The target was the (S)-ureidoglycine aminohydrolase cupin domain-containing protein from Micrococcaceae.

Target sequence: MTDSHKPQALLVDANTFGLDSTAVESSQQLGSVQTSSGFYAVGELDETEVGIWEMSIGAIKDLESDEFFVVLSGAGIVEILPVDGFRSQHLELFPGALIRLHAGMHTAWRVTRKIRKVYLSR

Starting minibinder: RRRISHRQYKEAKRYARAKGKKFEILVPNGLLKLKANGRVVVLSLSDYEDEDLKDLDLEGEEYETRKFSSSEELMSFVKKVIDQ

Predicted starting complex, target first:
């Protein structure tokens, strides 16, 4: 690329940015409620991705990467399962909750009001 | 429009990173652009229009397109491209 311009600053309203949600895979679903989620990868700082994520009401399981996230809105719990050397934890999700998840954690997310979060993940 | 999940997106990035590959993965408009191993592929789960390609930074690039009936097949192909 021959463009000599410096990169521009970026502004995204993480509270309102429209996310396209899709049904979570059946392999991730817990219980009978069909849950959906969506995301938008805003950008990277070094090798850390910064993005926005949403999950509708319901329950899913997941396998985590190294991540910090802050909840913008919604309510629920994320459970860290006591497998692969990790201890059991139950972490409440509420606006302003700041949580660190480690790569290899198996989790169960149980959302009671649609969660929107900003994440920083590797 | 159907798209891969955030978990699948993270899985693809983690897979490429674990293989030590230089890669680029973009997911606008329900499409996935993967650039790795000298290949540029545009993958979809649904029909799309030419306008949907404009956010994939494809100007001047030779690329392939593939449509899949399931996200599992799409992810298998992503890993195959990374493995080359």
């Amino acid at each position: 690329m021959t463009d000599s311009h410096k990169p521009q600053a970026l502004l995204v309203d993480a509270n309102t940015f429209g996310l396209d949600s899709t049904a979570v895979e059946s392999s991730q679903q817990l219980g009978s409620v069909q849950t959906s989620s969506g995301f938008y990868a805003v950008g990277e700082l070094d090798e850390t991705e910064v993005g926005i994520w949403e999950m509708s009401i319901g329950a899913i399981k997941d396998l985590e990467s190294d991540e910090f996230f802050v909840v913008l809105s919604g309510a629920g719990i994320v459970e860290i399962l006591p497998v692969d050397g990790f201890r059991s934890q139950h972490l409440e999700l509420f606006p302003g909750a700041l949580i660190r998840l480690h790569a290899g954690m198996h989790t169960a997310w149980r959302v009671t009001r649609k969660i929107r979060k900003v994440y920083l993940s590797r | 429009r159907r798209r891969i999940s955030h978990r699948q997106y993270k899985e693809a990035k983690r897979y490429a990173r674990a293989k030590g590959k230089k890669f680029e993965i973009l997911v606008p408009n329900g499409l996935l652009k993967l650039k790795a191993n000298g290949r540029v592929v545009v993958l979809s789960l649904s029909d799309y229009e030419d306008e949907d390609l404009k956010d994939l930074d494809l100007e001047g690039e030779e690329y392939e397109t593939r449509k899949f009936s399931s996200s599992e097949e799409l992810m298998s192909f992503v890993k195959k491209v990374i493995d080359q």

All structures and binding effects here were computed rather than measured, so experiments might show otherwise.

The first variant, E72F, replaced a glutamate in the binder's third helix that sat near the like-charged target E25. Engagement was predicted to be preserved, and the starting design remained the parent. F72 made no lasting contact with the target, which suggested that the repulsion it removed had cost little.

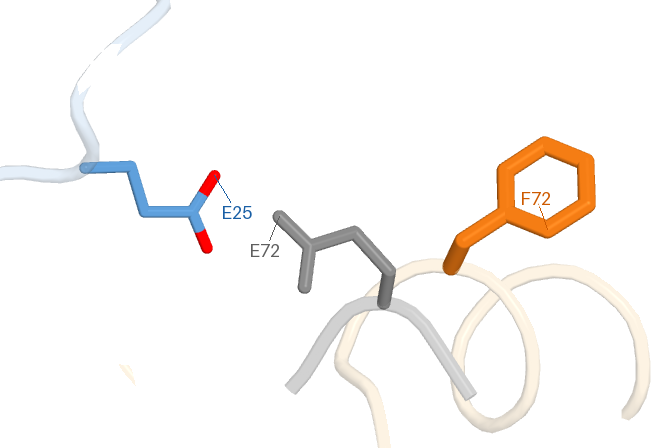
E72F near target E25, with the old side chain gray, the new one orange and target residues blue. In every panel, a dashed line is a polar contact in that particular model; only those that persist from model to model count as bonds in the text.

R17Y/S71D changed a first-helix arginine that grazed target E47 and R122, and a third-helix serine that grazed target E25. Against the parent, predicted binding was worse. The complex could not be modelled reliably. Losing a positive charge and adding a negative one near target glutamates may both have hurt.

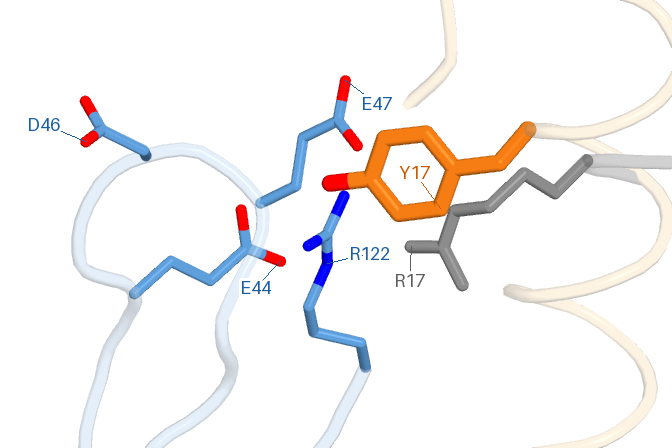
R17Y with target E44, D46, E47 and R122.

R3Y/R7S replaced a loop arginine that formed a salt bridge with target D20, and a first-helix arginine that lay against target Q28 and D62. The variant was classed as neutral for predicted affinity and was not kept. Y3 rested on D20 and hydrogen-bonded to it, while S7 hydrogen-bonded to D62, so the new contacts may have offset the lost ones.

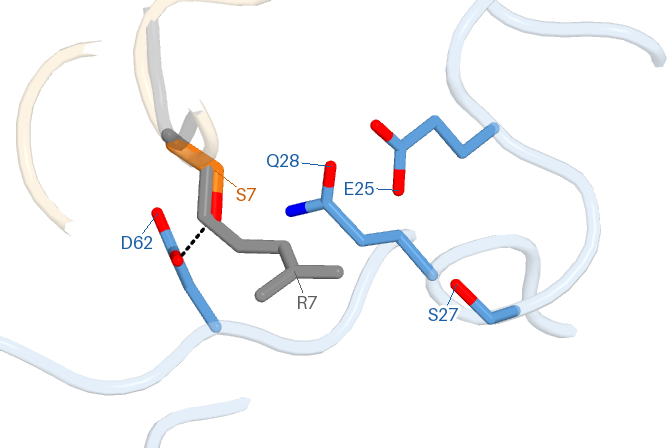
R7S with target E25, S27, Q28 and D62.

R3E/Y9Q reversed the charge facing target D20 and replaced a first-helix tyrosine that touched target F39, A41 and E49, with a hydrogen bond to E49. Carrying both, the binder was predicted to bind worse than the parent. No dependable pose emerged. Repulsion from D20 and loss of the aromatic ring were both plausible causes.

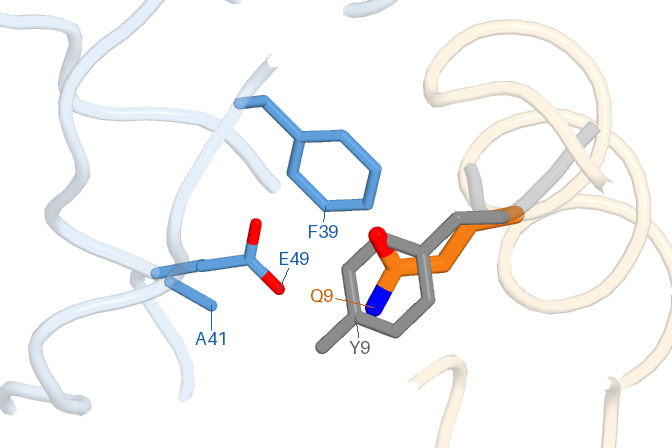
Y9Q with target F39, A41 and E49.

Q8N shortened a first-helix side chain that hydrogen-bonded to target E25. Engagement was expected to hold steady, leaving the parent in place. N8 scarcely reached E25, but binder S71 picked up a hydrogen bond to it, perhaps in compensation.

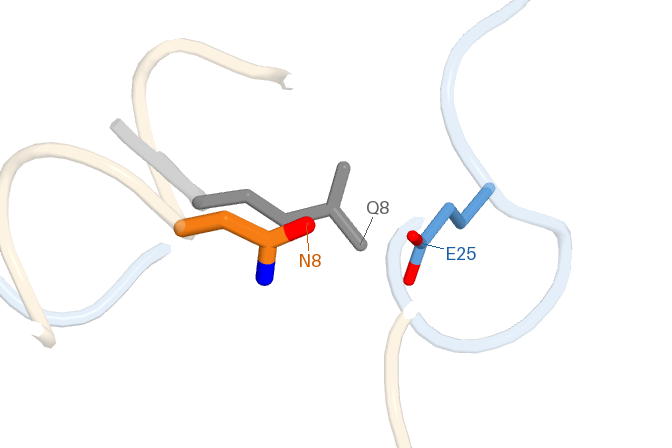
Q8N beside target E25.

K10R/E72D altered a first-helix lysine that brushed target D62, E64, S65, E67 and S121, along with the glutamate near target E25. The computed comparison put it level with the parent, which was retained. R10 formed a salt bridge with D62, and D72 had no regular partner. These favorable-looking changes did not explain the flat result.

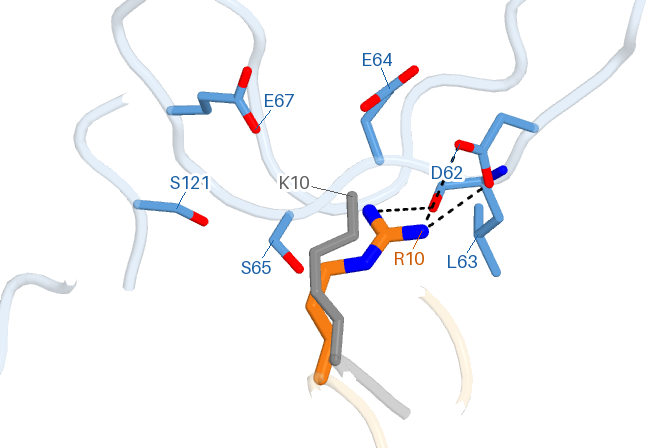
K10R among target D62, L63, E64, S65, E67 and S121.

R3Q/Y9I replaced the arginine paired with target D20 and the tyrosine lying on target F39, A41 and E49. It was rated neutral for predicted affinity and set aside. Q3 leaned on target T22, I9 kept only the F39 contact, and binder E72 no longer sat near target E25. Neither the D20 salt bridge nor the tyrosine's hydrogen bond appeared indispensable.

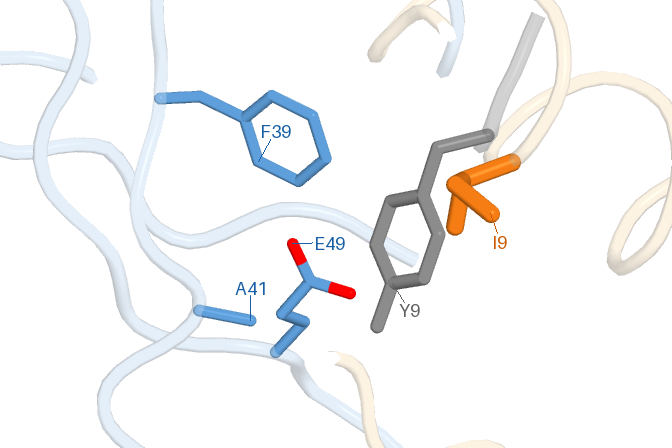
Y9I with target F39, A41 and E49.

H6V/R14K changed two first-helix residues. H6 nestled against the target's strand residues F39, W53 and Y119 and hydrogen-bonded to Y119, while R14 skimmed target L63, E64 and S65. With this pair, the binder was predicted to bind like the parent, and neither mutation was kept. V6 still touched all three rings, and K14 grazed S65. Binder K10 gained contact with Y119 and a salt bridge to target E67, possibly making up for the lost hydrogen bond, while binder R7 left target Q28.

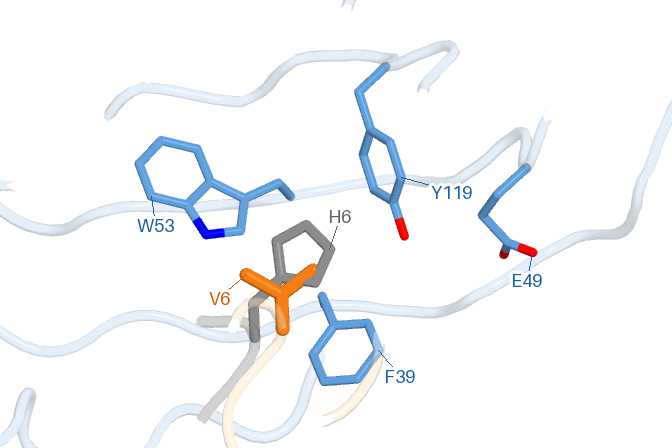
H6V with target F39, E49, W53 and Y119.

R3E/I4Y changed adjacent loop residues, one salt-bridged to target D20 and the other lightly touching target F39. Engagement was predicted to be impaired. The binder's placement was uncertain. Both variants containing R3E had now fared worse, whereas those with tyrosine or glutamine there had held level, pointing to repulsion from D20, although R3E was never tested alone.

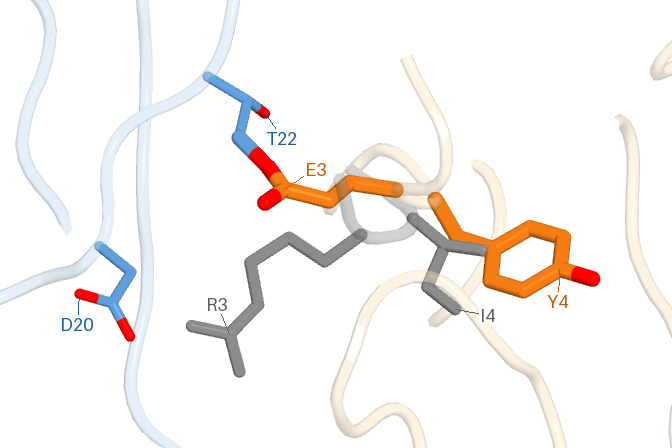
R3E/I4Y with target D20 and T22.

R14G/R17V removed two first-helix arginines, one in slight contact with target L63, E64 and S65, the other with target E47 and R122. Computed binding fell below the parent's. No trustworthy structure was available to show why. Positive charge may have mattered near these acidic residues, and glycine and valine both favor helices less than arginine does.

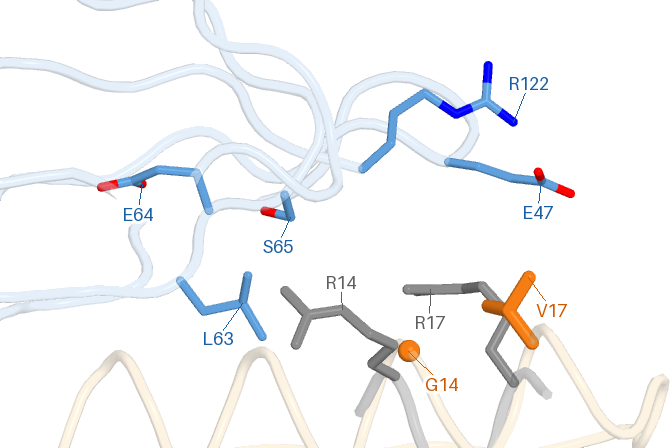
R14G/R17V with target E47, L63, E64, S65 and R122.

Y9M/R17T exchanged the tyrosine on target F39, A41 and E49 and the arginine near target E47 and R122. The prediction classed it as affinity-reducing, so the starting design was still the parent. The binding mode was unresolved. All three variants lacking R17 had lost ground, suggesting that it mattered more than its light contacts implied, though each carried a second mutation.

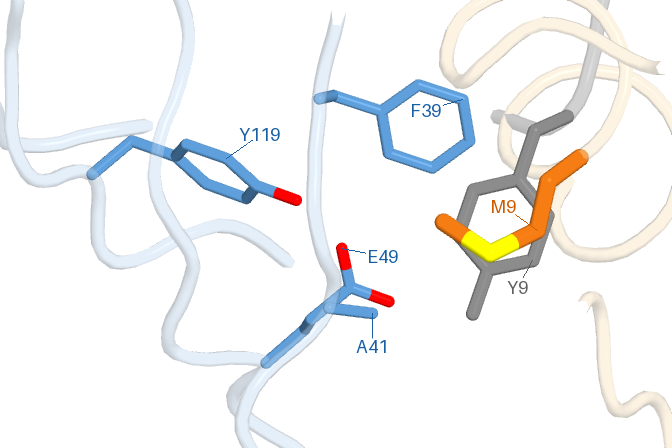
Y9M, laid onto the parent's pose, with target F39, A41, E49 and Y119.

H6R/P28R replaced the histidine against target F39, W53 and Y119, and a first-strand proline with no stable target contact. Carrying both, the binder was predicted to bind far better, and this variant became the parent. R6 kept all three aromatic contacts and traded the Y119 hydrogen bond for a salt bridge with target E67, despite lying near the positive target K117. R28 lay against target Y40 and hydrogen-bonded both to it and to the backbone of target A41. Binder S71 also gained a hydrogen bond to target E25, and binder E72 was no longer close to that residue. Arginine probably suited both sites because it can lie along aromatic rings while its tip reaches polar partners.

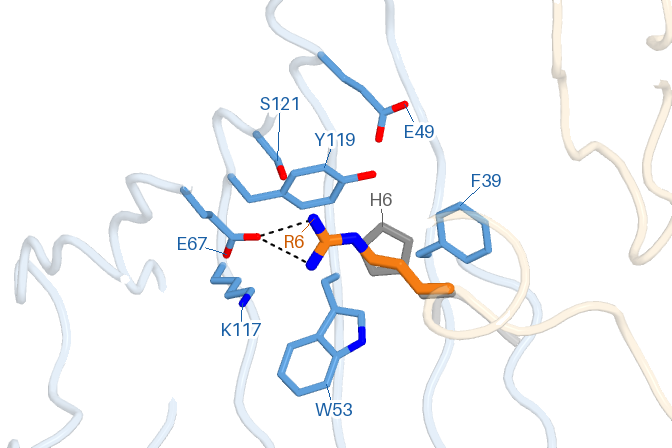
H6R with target F39, W53, E67, K117 and Y119.

S5Y enlarged a loop serine that only just touched target F39. Engagement was predicted to be severely impaired, and the mutation was dropped. Y5 contacted target T22, V24 and E25 and hydrogen-bonded to the backbone of target A23. These added contacts did not explain the loss, though a bulky ring may have disturbed the seating of neighboring binder R6.

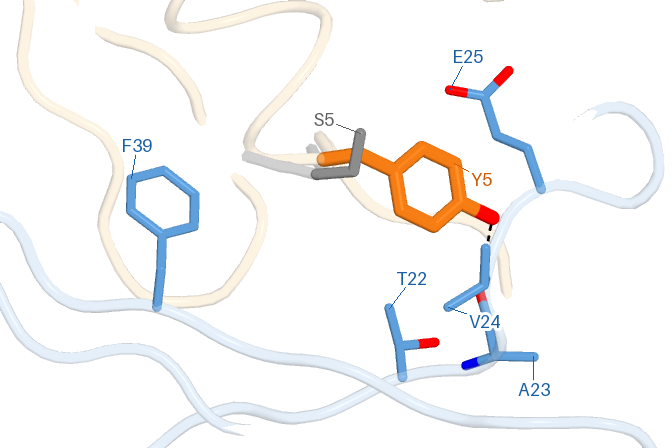
S5Y with target T22, A23, V24, E25 and F39.

R2E/R14A replaced a loop arginine salt-bridged to target E25 and the arginine skimming target L63, E64 and S65. Relative to the parent, modelled binding was worse. Neither new residue held a target contact. Reversing the charge beside E25 was a likely cause, although losing R14 may have contributed.

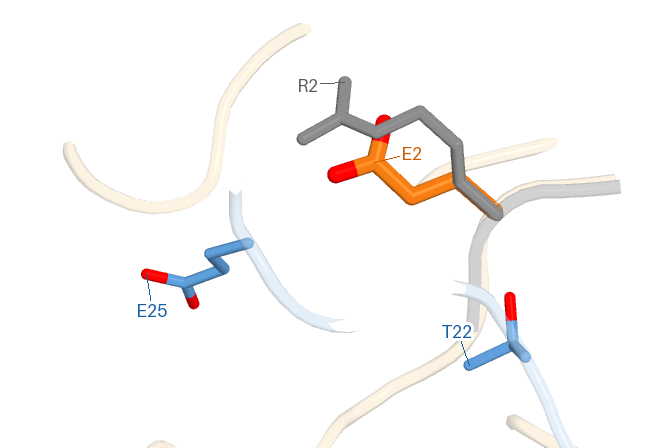
R2E with target T22 and E25.

R1M/R6H changed the terminal arginine, which brushed target T22, and the arginine that spanned the target's aromatic patch to reach E67. It was classed as lowering predicted affinity, and the parent stood. M1 made no persistent contact. H6 touched the three rings and recovered the hydrogen bond to target Y119, but lacked the salt bridge. Since binder R28 was still present, R6 seemed to contribute in its own right, with R1M as a confounder.

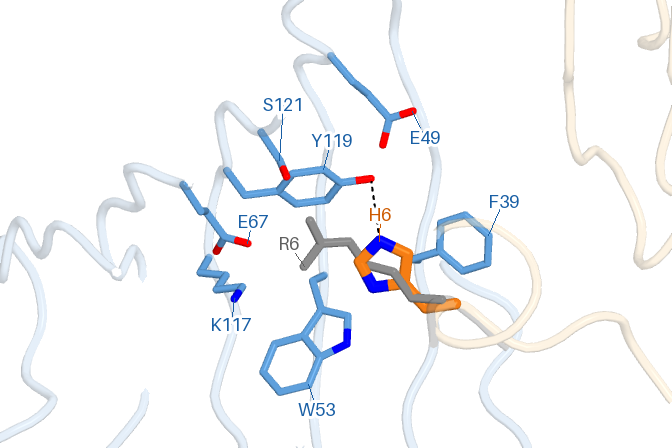
R6H with target F39, W53, E67, K117 and Y119.

R3Y/Q8V replaced an arginine that now rested on target D20 and T22 without a salt bridge, and the glutamine hydrogen-bonded to target E25. With these mutations, the binder was expected to bind better than the parent, and both were carried forward. Y3 covered the same two residues, V8 had no consistent contact, and binder R7 gained a salt bridge with E25. The ring may have fitted the target loop better, or the new charge pair may have helped, but the two mutations were not separated.

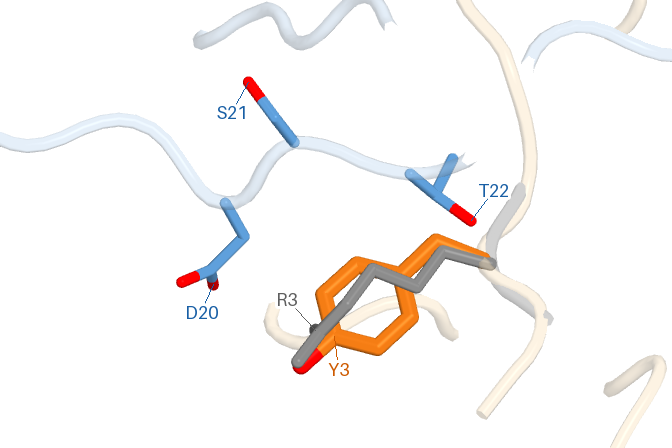
R3Y with target D20, S21 and T22.

R7S shortened the arginine that now paired with target E25 and lay against target Q28. Engagement was predicted to be enhanced, and the mutation was kept. S7 hydrogen-bonded to target Q28 and D62, and the backbone of binder Y3 gained a hydrogen bond to target T22. The smaller residue may have let this end of the binder settle closer. R3Y/R7S had been neutral in the starting design, so the benefit apparently depended on the surrounding mutations.

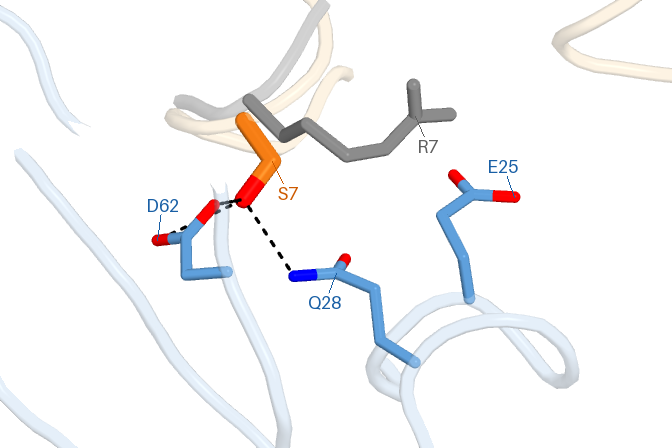
R7S with target E25, Q28 and D62.

The best design overall carried R3Y/H6R/R7S/Q8V/P28R. It was predicted to bind far better than the start, with a confidently modelled interface.

Final sequence: RRYISRSVYKEAKRYARAKGKKFEILVRNGLLKLKANGRVVVLSLSDYEDEDLKDLDLEGEEYETRKFSSSEELMSFVKKVIDQ

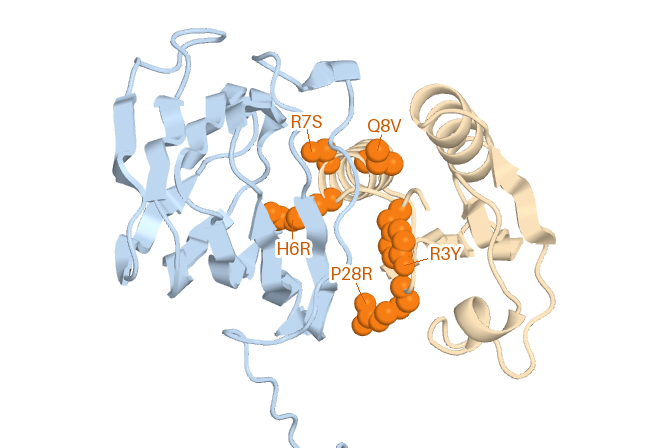
The final complex, with the target pale blue, the binder pale orange and side chains that differ from the start as orange spheres.

The predictions favored a binder that covered the target's aromatic strand residues and offered positive or neutral polar groups to the surrounding acids. The largest gain came from two arginines introduced together: R6, lying across target F39, W53 and Y119 to reach E67, and R28, engaging target Y40 and the A41 backbone. Binder Y9 and V27 added packing on F39, and isoleucine appeared tolerable at position 9. In that setting, the preferred binder had tyrosine at 3 against target D20 and T22, together with valine at 8, which touched target E25 in the final model, and a small hydrogen-bonding serine at 7.

The favored design also kept its basic rim. Binder R2 paired with target E25, K10 with target D62 and E64, and K13 with target E49, while binder R14 rested on target L63 and binder R17 hydrogen-bonded to the backbone of target R122. The predictions argued most directly against a bulky tyrosine at binder position 5. On the weaker evidence of paired mutations, they also disfavored acids at 2, 3 and 71, and the loss of positive charge at 14 and 17.